Biochemist: Which surface does this minibinder cover on its target, an Activator of Hsp90 ATPase homologue 1/2-like C-terminal domain-containing protein?

Target: MALQALYYSIHIQAAPEEVHRIMLDREHYRDWTQPFSPTSDVRGDWSEGAEIYFISRDEQGKEMGMISVIDKNIPGEVIAIRHIGIFGDGTEQYSGEQVDGWKHAYEIYRFKPADGGTLLTCSMEISEPEHGQMFNSLWPQALNRLKNICEQQADHGKE

Starting binder: FSPDYFNGYVDLDKASIEELEKYLAFVIDLRDFMEELGILSKEVDANLRMLMKEIRDKIEEKKAQ

Predicted structure:
């Protein structure tokens, strides 16, 4: 099965360190990631080496999602998230058929100064083409929400 | 529709030569960046290099049409 690397980028009229800060703030994170899940949330911390949980809720309200490690977090430059497992139904799974195909795959956010603001790029690897087509619908919506949040705060800061 | 977005998933059969060239540049830059960060495993490196070859082959195929 051929590997594909996806990427999505957006220009945000705010400083790289500000975009980074807003992206990782829990309340803003819950807001900008809503296109992926209306119950999207995060538990843990973003420090390098930390395990972090990316959460959604099923129809019964039970938590499920991804378990990851933050390998890099350099404010205003990069966040590298390494996916290591899944959780749901009160269990955590770090191996097996549902995990081994993508275990240790990276989700990387790169922040570059551009045109007085930030060019933000999100990249990730996938092995299933149908996930890539779904992400082409969802990622632009999420990144546009992040852009709006960042630019609203930048405008207030200039007042 | 925003000119600031680049679609990350690229259907190699449907993409134009220009789109494929941009995608190839992205994959090269991604591989180099992961190497700089110290997170480029041998397996990922091989996979990204194979993807680069697939993109280059598709570009040549479309140029021959």
């Amino acid at each position: 099965m051929a590997l594909q690397a996806l990427y999505y980028s957006i220009h945000i009229q705010a400083a790289p360190e500000e975009v980074h800060r807003i992206m990782l703030d829990r309340e803003h994170y819950r807001d900008w990631t809503q296109p992926f899940s209306p119950t999207s949330d995060v538990r843990g911390d973003w420090s390098e080496g930390a395990e972090i949980y990316f959460i959604s809720r099923d129809e019964q309200g039970k938590e499920m999602g991804m378990i990851s490690v933050i390998d890099k977090n350099i404010p205003g430059e990069v966040i590298a998230i390494r996916h290591i497992g899944i959780f749901g139904d009160g269990t955590e799974q770090y191996s097996g058929e549902q995990v081994d195909g993508w275990k240790h795959a990276y989700e990387i956010y790169r922040f570059k100064p551009a045109d007085g603001g930030t060019l933000l790029t999100c990249s990730m690897e996938i092995s299933e083409p149908e996930h890539g087509q779904m992400f082409n619908s969802l990622w632009p919506q999420a990144l546009n929400r992040l852009k709006n949040i960042c630019e609203q705060q930048a405008d207030h800061g200039k007042e | 529709f925003s000119p600031d977005y680049f679609n990350g998933y690229v259907d190699l059969d449907k993409a134009s030569i220009e789109e494929l060239e941009k995608y190839l540049a992205f994959v090269i830059d991604l591989r180099d960046f992961m190497e700089e960060l110290g997170i480029l495993s041998k397996e990922v490196d091989a996979n990204l290099r194979m993807l680069m070859k697939e993109i280059r082959d598709k570009i040549e195929e479309k140029k021959a049409q």

Structural biologist: It covers a stretch of beta sheet and an adjoining helix. The structures are computed, so every effect on binding is a prediction rather than a measurement. Each design makes replacements in the parent, the best binder so far, and is compared with it.

Biochemist: Would phenylalanine 33 to aspartate with leucine 51 to alanine compromise the binder's hold?

Structural biologist: Yes, severely, the predictions say. Asp33, in the first helix, forms a salt bridge with target Arg110 but gives up the ring's packing against target Val78. Position 51, in the second helix, makes little contact either way. Lost hydrophobic contact is a plausible cause, though the replacements cannot be separated.

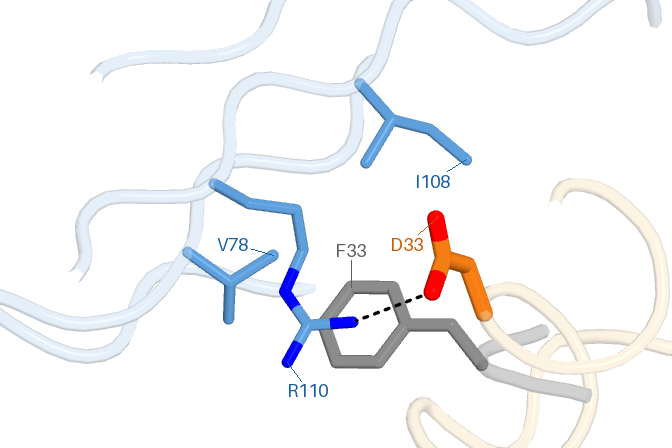
Phenylalanine 33 to aspartate, with the old side chain gray, the new one orange, and target Val78, Ile108 and Arg110 blue. Here and below, any dashes link polar atoms that lie close in one sampled model; the discussion ignores those that don't recur across predictions.

Biochemist: Should leucine 37 to aspartate bind worse than the parent?

Structural biologist: Yes, it is predicted to. Leu37, in the first helix, rests against target Val78 and hydrogen-bonds through its backbone to target Lys72. Aspartate touches that lysine but keeps neither interaction.

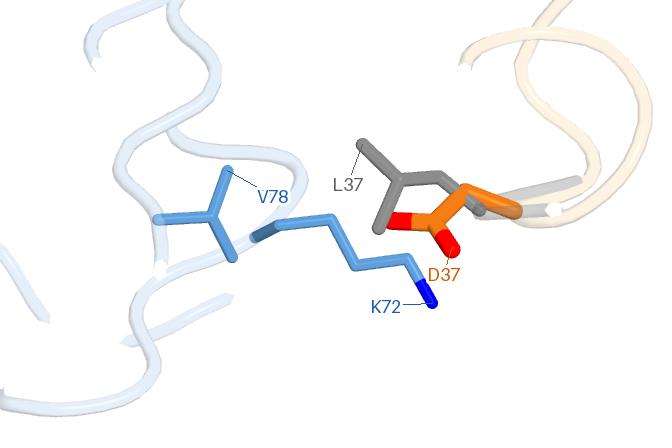
Leucine 37 to aspartate, beside target Lys72 and Val78.

Biochemist: How does isoleucine 39 to tyrosine look?

Structural biologist: Poor; computed binding deteriorates sharply. This loop isoleucine lies against target Tyr106. The larger ring may not fit, but the model is too uncertain to confirm that.

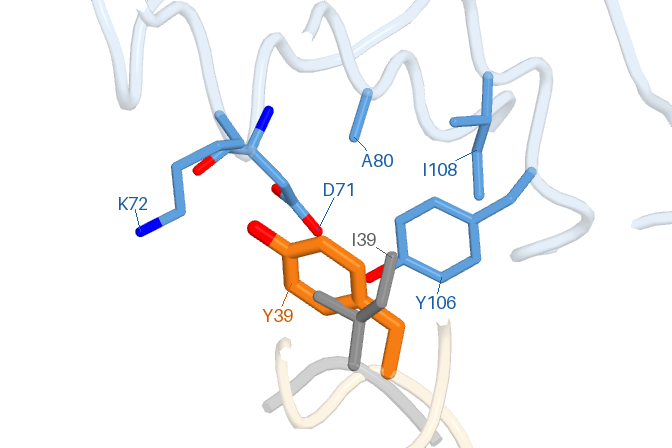
Isoleucine 39 to tyrosine, near target Lys72, Tyr106 and Ile108.

Biochemist: If I drop aspartate 4 to histidine, do I miss a better binder?

Structural biologist: No, it is expected to bind about the same. Asp4, in the N-terminal loop, forms a salt bridge with target Lys147, whereas histidine only grazes target Ser9. That charge pair seems dispensable.

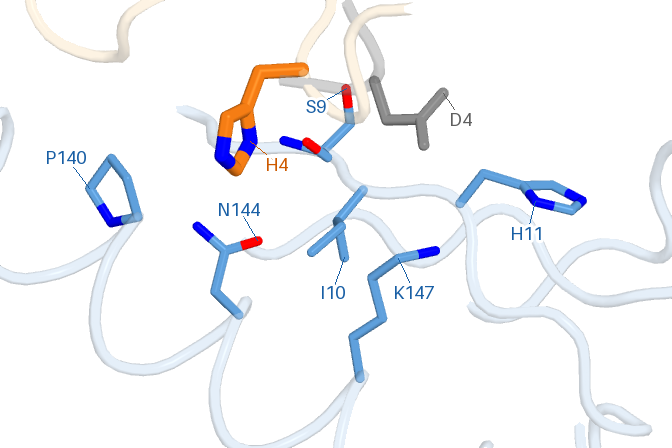
Aspartate 4 to histidine, near target Ser9 and Lys147.

Biochemist: Does tyrosine 9 to serine with phenylalanine 33 to glutamine favour or disfavour binding?

Structural biologist: It strongly disfavours predicted binding. The parent's Tyr9 reaches from the loop across target Gln4, Leu6, Pro129, Gly132 and Gln133, while its Phe33 covers target Val78 and Arg110. Swapping both rings for smaller polar groups probably strips two patches, although the new arrangement is uncertain.

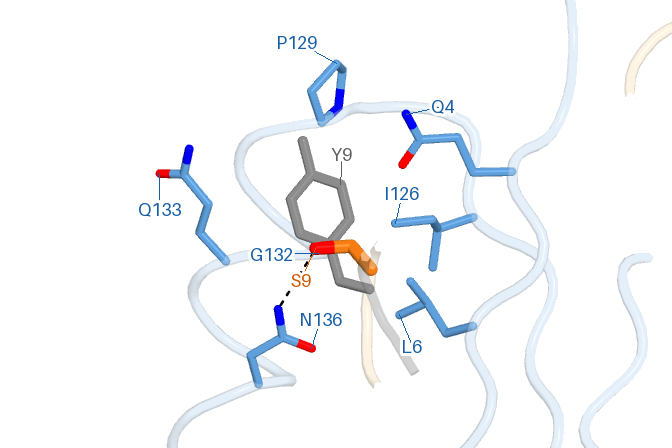
Tyrosine 9 to serine, among target Gln4, Leu6, Pro129 and Gln133.

Biochemist: Summarise the consequence of alanine 15 to serine.

Structural biologist: Essentially unaltered binding, as modelled. Neither side chain at this loop position stays in touch with the target. Binder Asn7 picks up contact with target Asn136, without evident benefit.

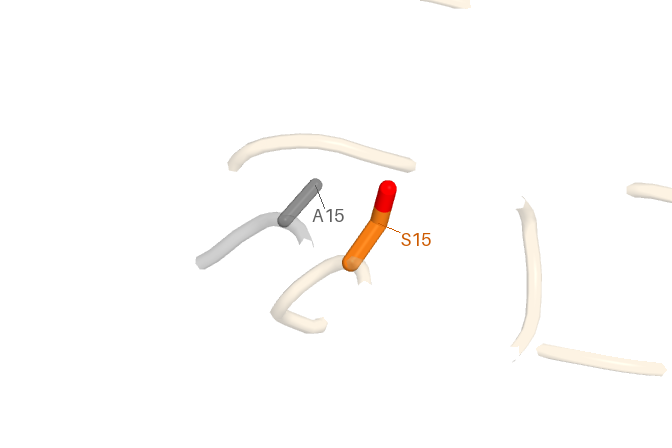
Alanine 15 to serine, with no target residue close enough to draw.

Biochemist: Would tyrosine 5 to phenylalanine with glycine 8 to tyrosine loosen the hold?

Structural biologist: Yes, the predicted hold weakens. Binder Phe5 gains packing against target Ser9, Ile10, Pro140 and Leu143. Binder Tyr8 keeps glycine's backbone hydrogen bond to target Tyr7 and also leans on that residue. These added loop contacts do not explain the decline.

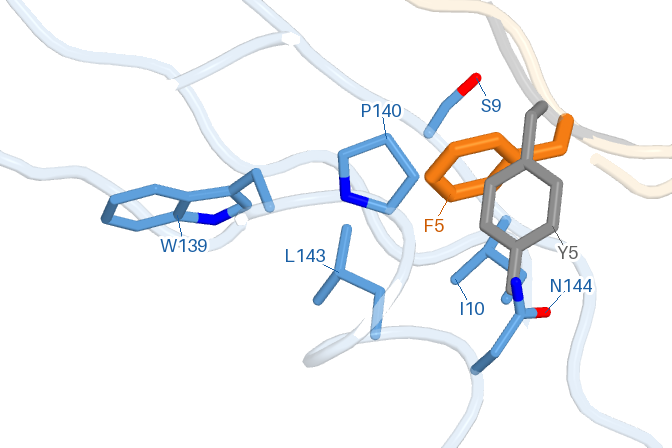
Tyrosine 5 to phenylalanine, near target Ser9, Ile10, Pro140 and Leu143.

Biochemist: Should glycine 8 to phenylalanine with leucine 51 to methionine bind worse?

Structural biologist: Yes, it is computed to be worse than the parent. Binder Phe8 meets target Tyr8 and Asn136 but loses the backbone bond to target Tyr7, while Met51 settles against target Gln4 and Ala5. Both designs with a ring at position 8 suffer, so the loop may need glycine's flexibility, though neither isolates that replacement.

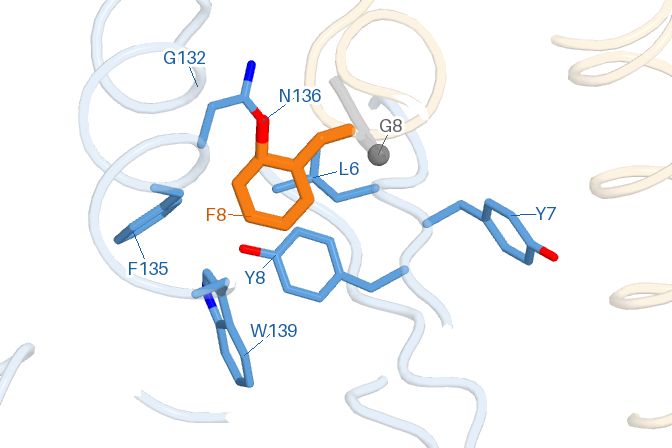
Glycine 8 to phenylalanine, near target Tyr7, Tyr8 and Asn136.

Biochemist: How does aspartate 57 to glutamate look?

Structural biologist: Unremarkable, with predicted binding about unchanged. This second-helix position keeps its charge and has no lasting target contact. A backbone hydrogen bond appears from binder Val10 to target Gln4, to little apparent effect.

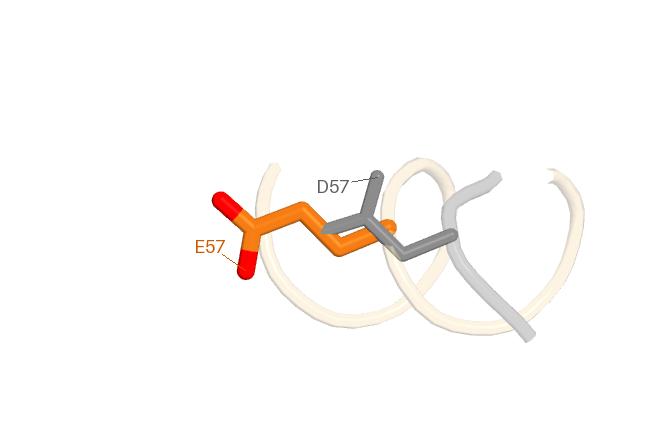
Aspartate 57 to glutamate, with no target residue near enough to show.

Biochemist: I'm tempted to drop asparagine 7 to glutamine with valine 44 to serine. Would I miss a better binder?

Structural biologist: Yes, keep it; it is predicted to bind better and becomes the parent. In the second helix, Val44 only brushes target Glu125, whereas serine's hydroxyl hydrogen-bonds to it. Binder position 7 makes scant contact either way, and Leu37 slips off target Val78. A polar partner for the glutamate may help, but the credit belongs to the pair.

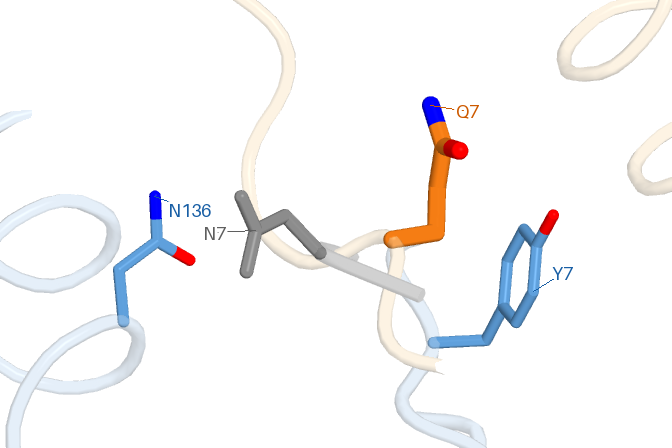
Asparagine 7 to glutamine, near target Tyr7 and Asn136.

Biochemist: Does phenylalanine 6 to alanine with aspartate 29 to arginine favour or disfavour binding?

Structural biologist: It disfavours modelled binding. Binder Ala6 gains a backbone bond with target Ser9, but the first helix loses the salt bridge from Asp29 to target Arg110, which would probably repel another arginine. The bond from Ser44 to target Glu125 also disappears.

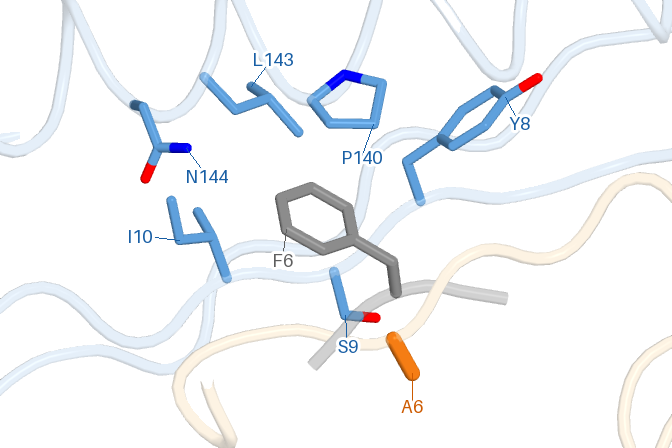
Phenylalanine 6 to alanine, near target Tyr8, Ser9 and Ile10.

Biochemist: Summarise the consequence of leucine 37 to glutamate.

Structural biologist: Predicted binding is about the same, so leucine stays. Glutamate keeps the backbone bond to target Lys72 and adds a salt bridge to it. Its extra reach may explain why it is tolerated where aspartate, in the earlier parent, is costly.

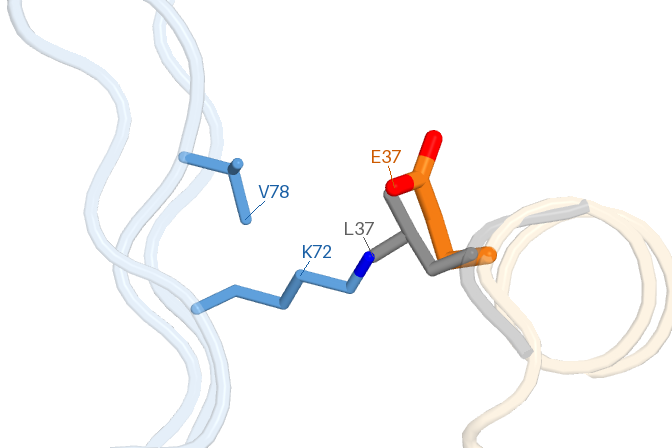
Leucine 37 to glutamate, beside target Lys72 and Val78.

Biochemist: Would phenylalanine 6 to leucine with leucine 51 to valine compromise the hold?

Structural biologist: Yes, a weaker hold is expected. Binder Leu6 nestles against target Tyr7 and Ser9, but the shorter Val51 loses target Ala5, and Ser44 again parts from target Glu125. Those losses may outweigh the loop's gains.

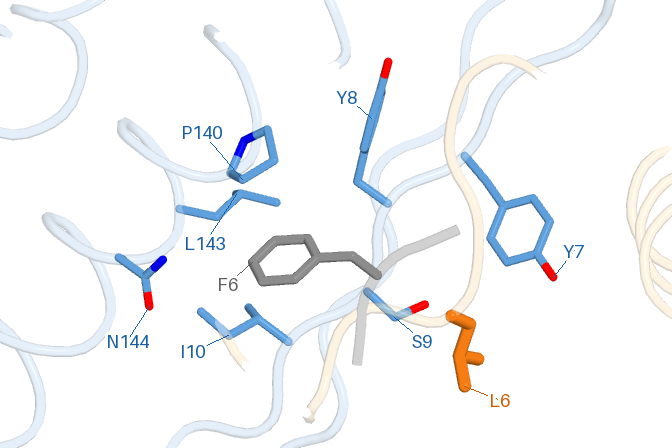
Phenylalanine 6 to leucine, near target Tyr7, Tyr8 and Ser9.

Biochemist: Should tyrosine 9 to phenylalanine with phenylalanine 33 to isoleucine bind worse than the parent?

Structural biologist: Yes, by prediction. Binder Phe9 retains tyrosine's contacts and adds target Leu6. Ile33 keeps target Arg110 but loses target Val78, which binder Leu37 now touches. I suspect the missing ring at 33, though the lost hydroxyl could also matter.

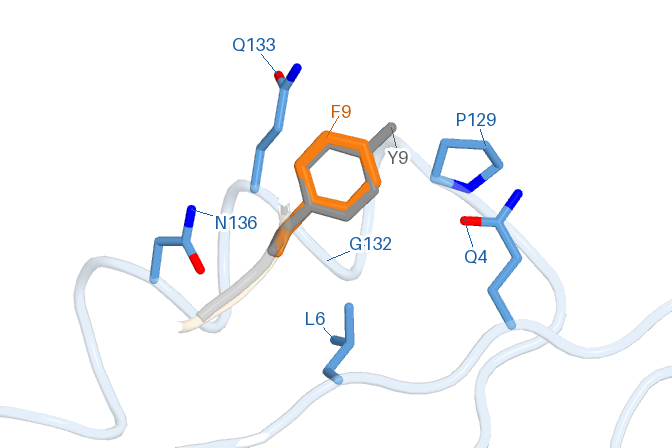
Tyrosine 9 to phenylalanine, among target Leu6, Pro129, Gln133 and Asn136.

Biochemist: How does phenylalanine 6 to proline look?

Structural biologist: Promising: computed binding improves, making this the parent. Neither side chain has much target contact, but the neighbours gain some. Binder Phe1 meets target Lys112, binder Tyr5 lies against target Tyr7, and binder Gln7 hydrogen-bonds to the backbone of target Ser9. Proline restricts the backbone and may hold the loop in a more suitable shape.

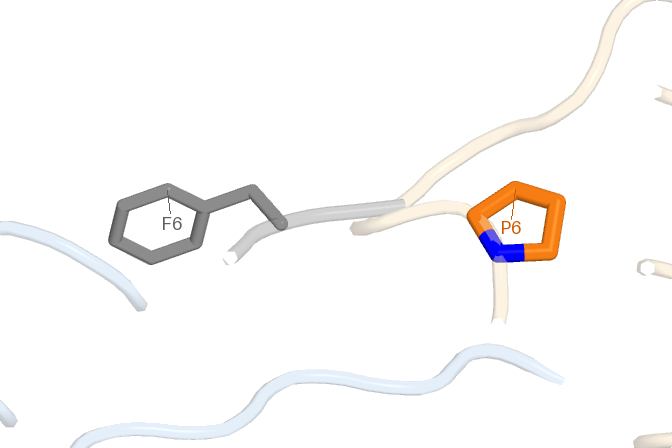
Phenylalanine 6 to proline, with the old binder laid onto the new pose and no target residue close enough to draw.

Biochemist: Would dropping glutamine 7 to asparagine mean missing a better binder?

Structural biologist: No, drop it; predicted binding declines. Glutamine bonds to both the backbone and side chain of target Ser9. The shorter asparagine keeps only the backbone bond, and new contacts, including its own with target Tyr8, apparently fail to compensate.

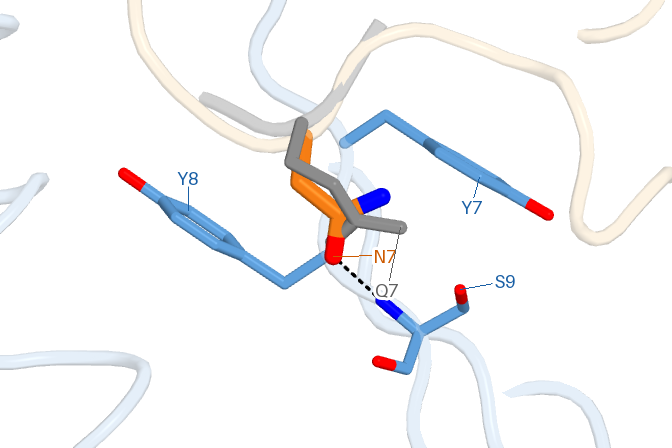
Glutamine 7 to asparagine, near target Tyr7, Tyr8 and Ser9.

Biochemist: Which design ranks best overall?

Structural biologist: The one combining phenylalanine 6 to proline, asparagine 7 to glutamine and valine 44 to serine. It is predicted to bind far better than the start, with a confidently modelled interface.

Final binder: FSPDYPQGYVDLDKASIEELEKYLAFVIDLRDFMEELGILSKESDANLRMLMKEIRDKIEEKKAQ

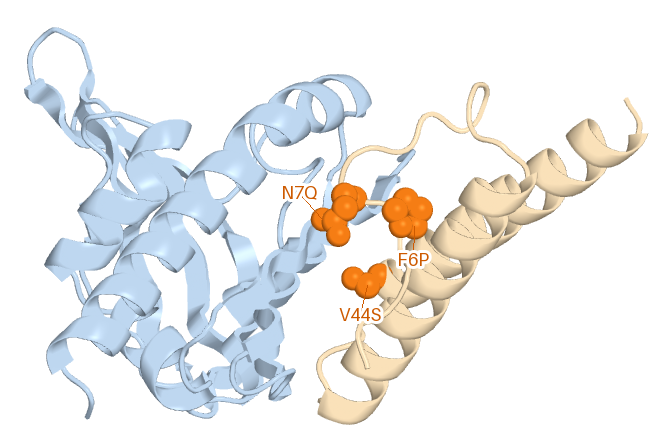
The final complex, with the target pale blue, the binder pale orange, and side chains that differ from the start as orange spheres.

Biochemist: What does this target want from a binder?

Structural biologist: In the binder's loop, the predictions favour proline at 6, glutamine at 7 bonding to target Ser9, glycine at 8 pairing with the backbone of target Tyr7, and tyrosine at 9 against the target's helix.

Across the sheet, they favour hydrophobic cover: Phe26 over target Ala5, Leu6 and Tyr7, Phe33 over target Val78 and Ile108, and Met34 and Ile39 against target Tyr106. The preferred polar partners are Asp29 for target Arg110 and Ser44 for target Glu125.

They disfavour aspartate at binder position 37 and tyrosine at 39. Judging only from paired replacements, they also argue against rings at 8, arginine at 29, losing the ring at 33 and shortening the leucine at 51.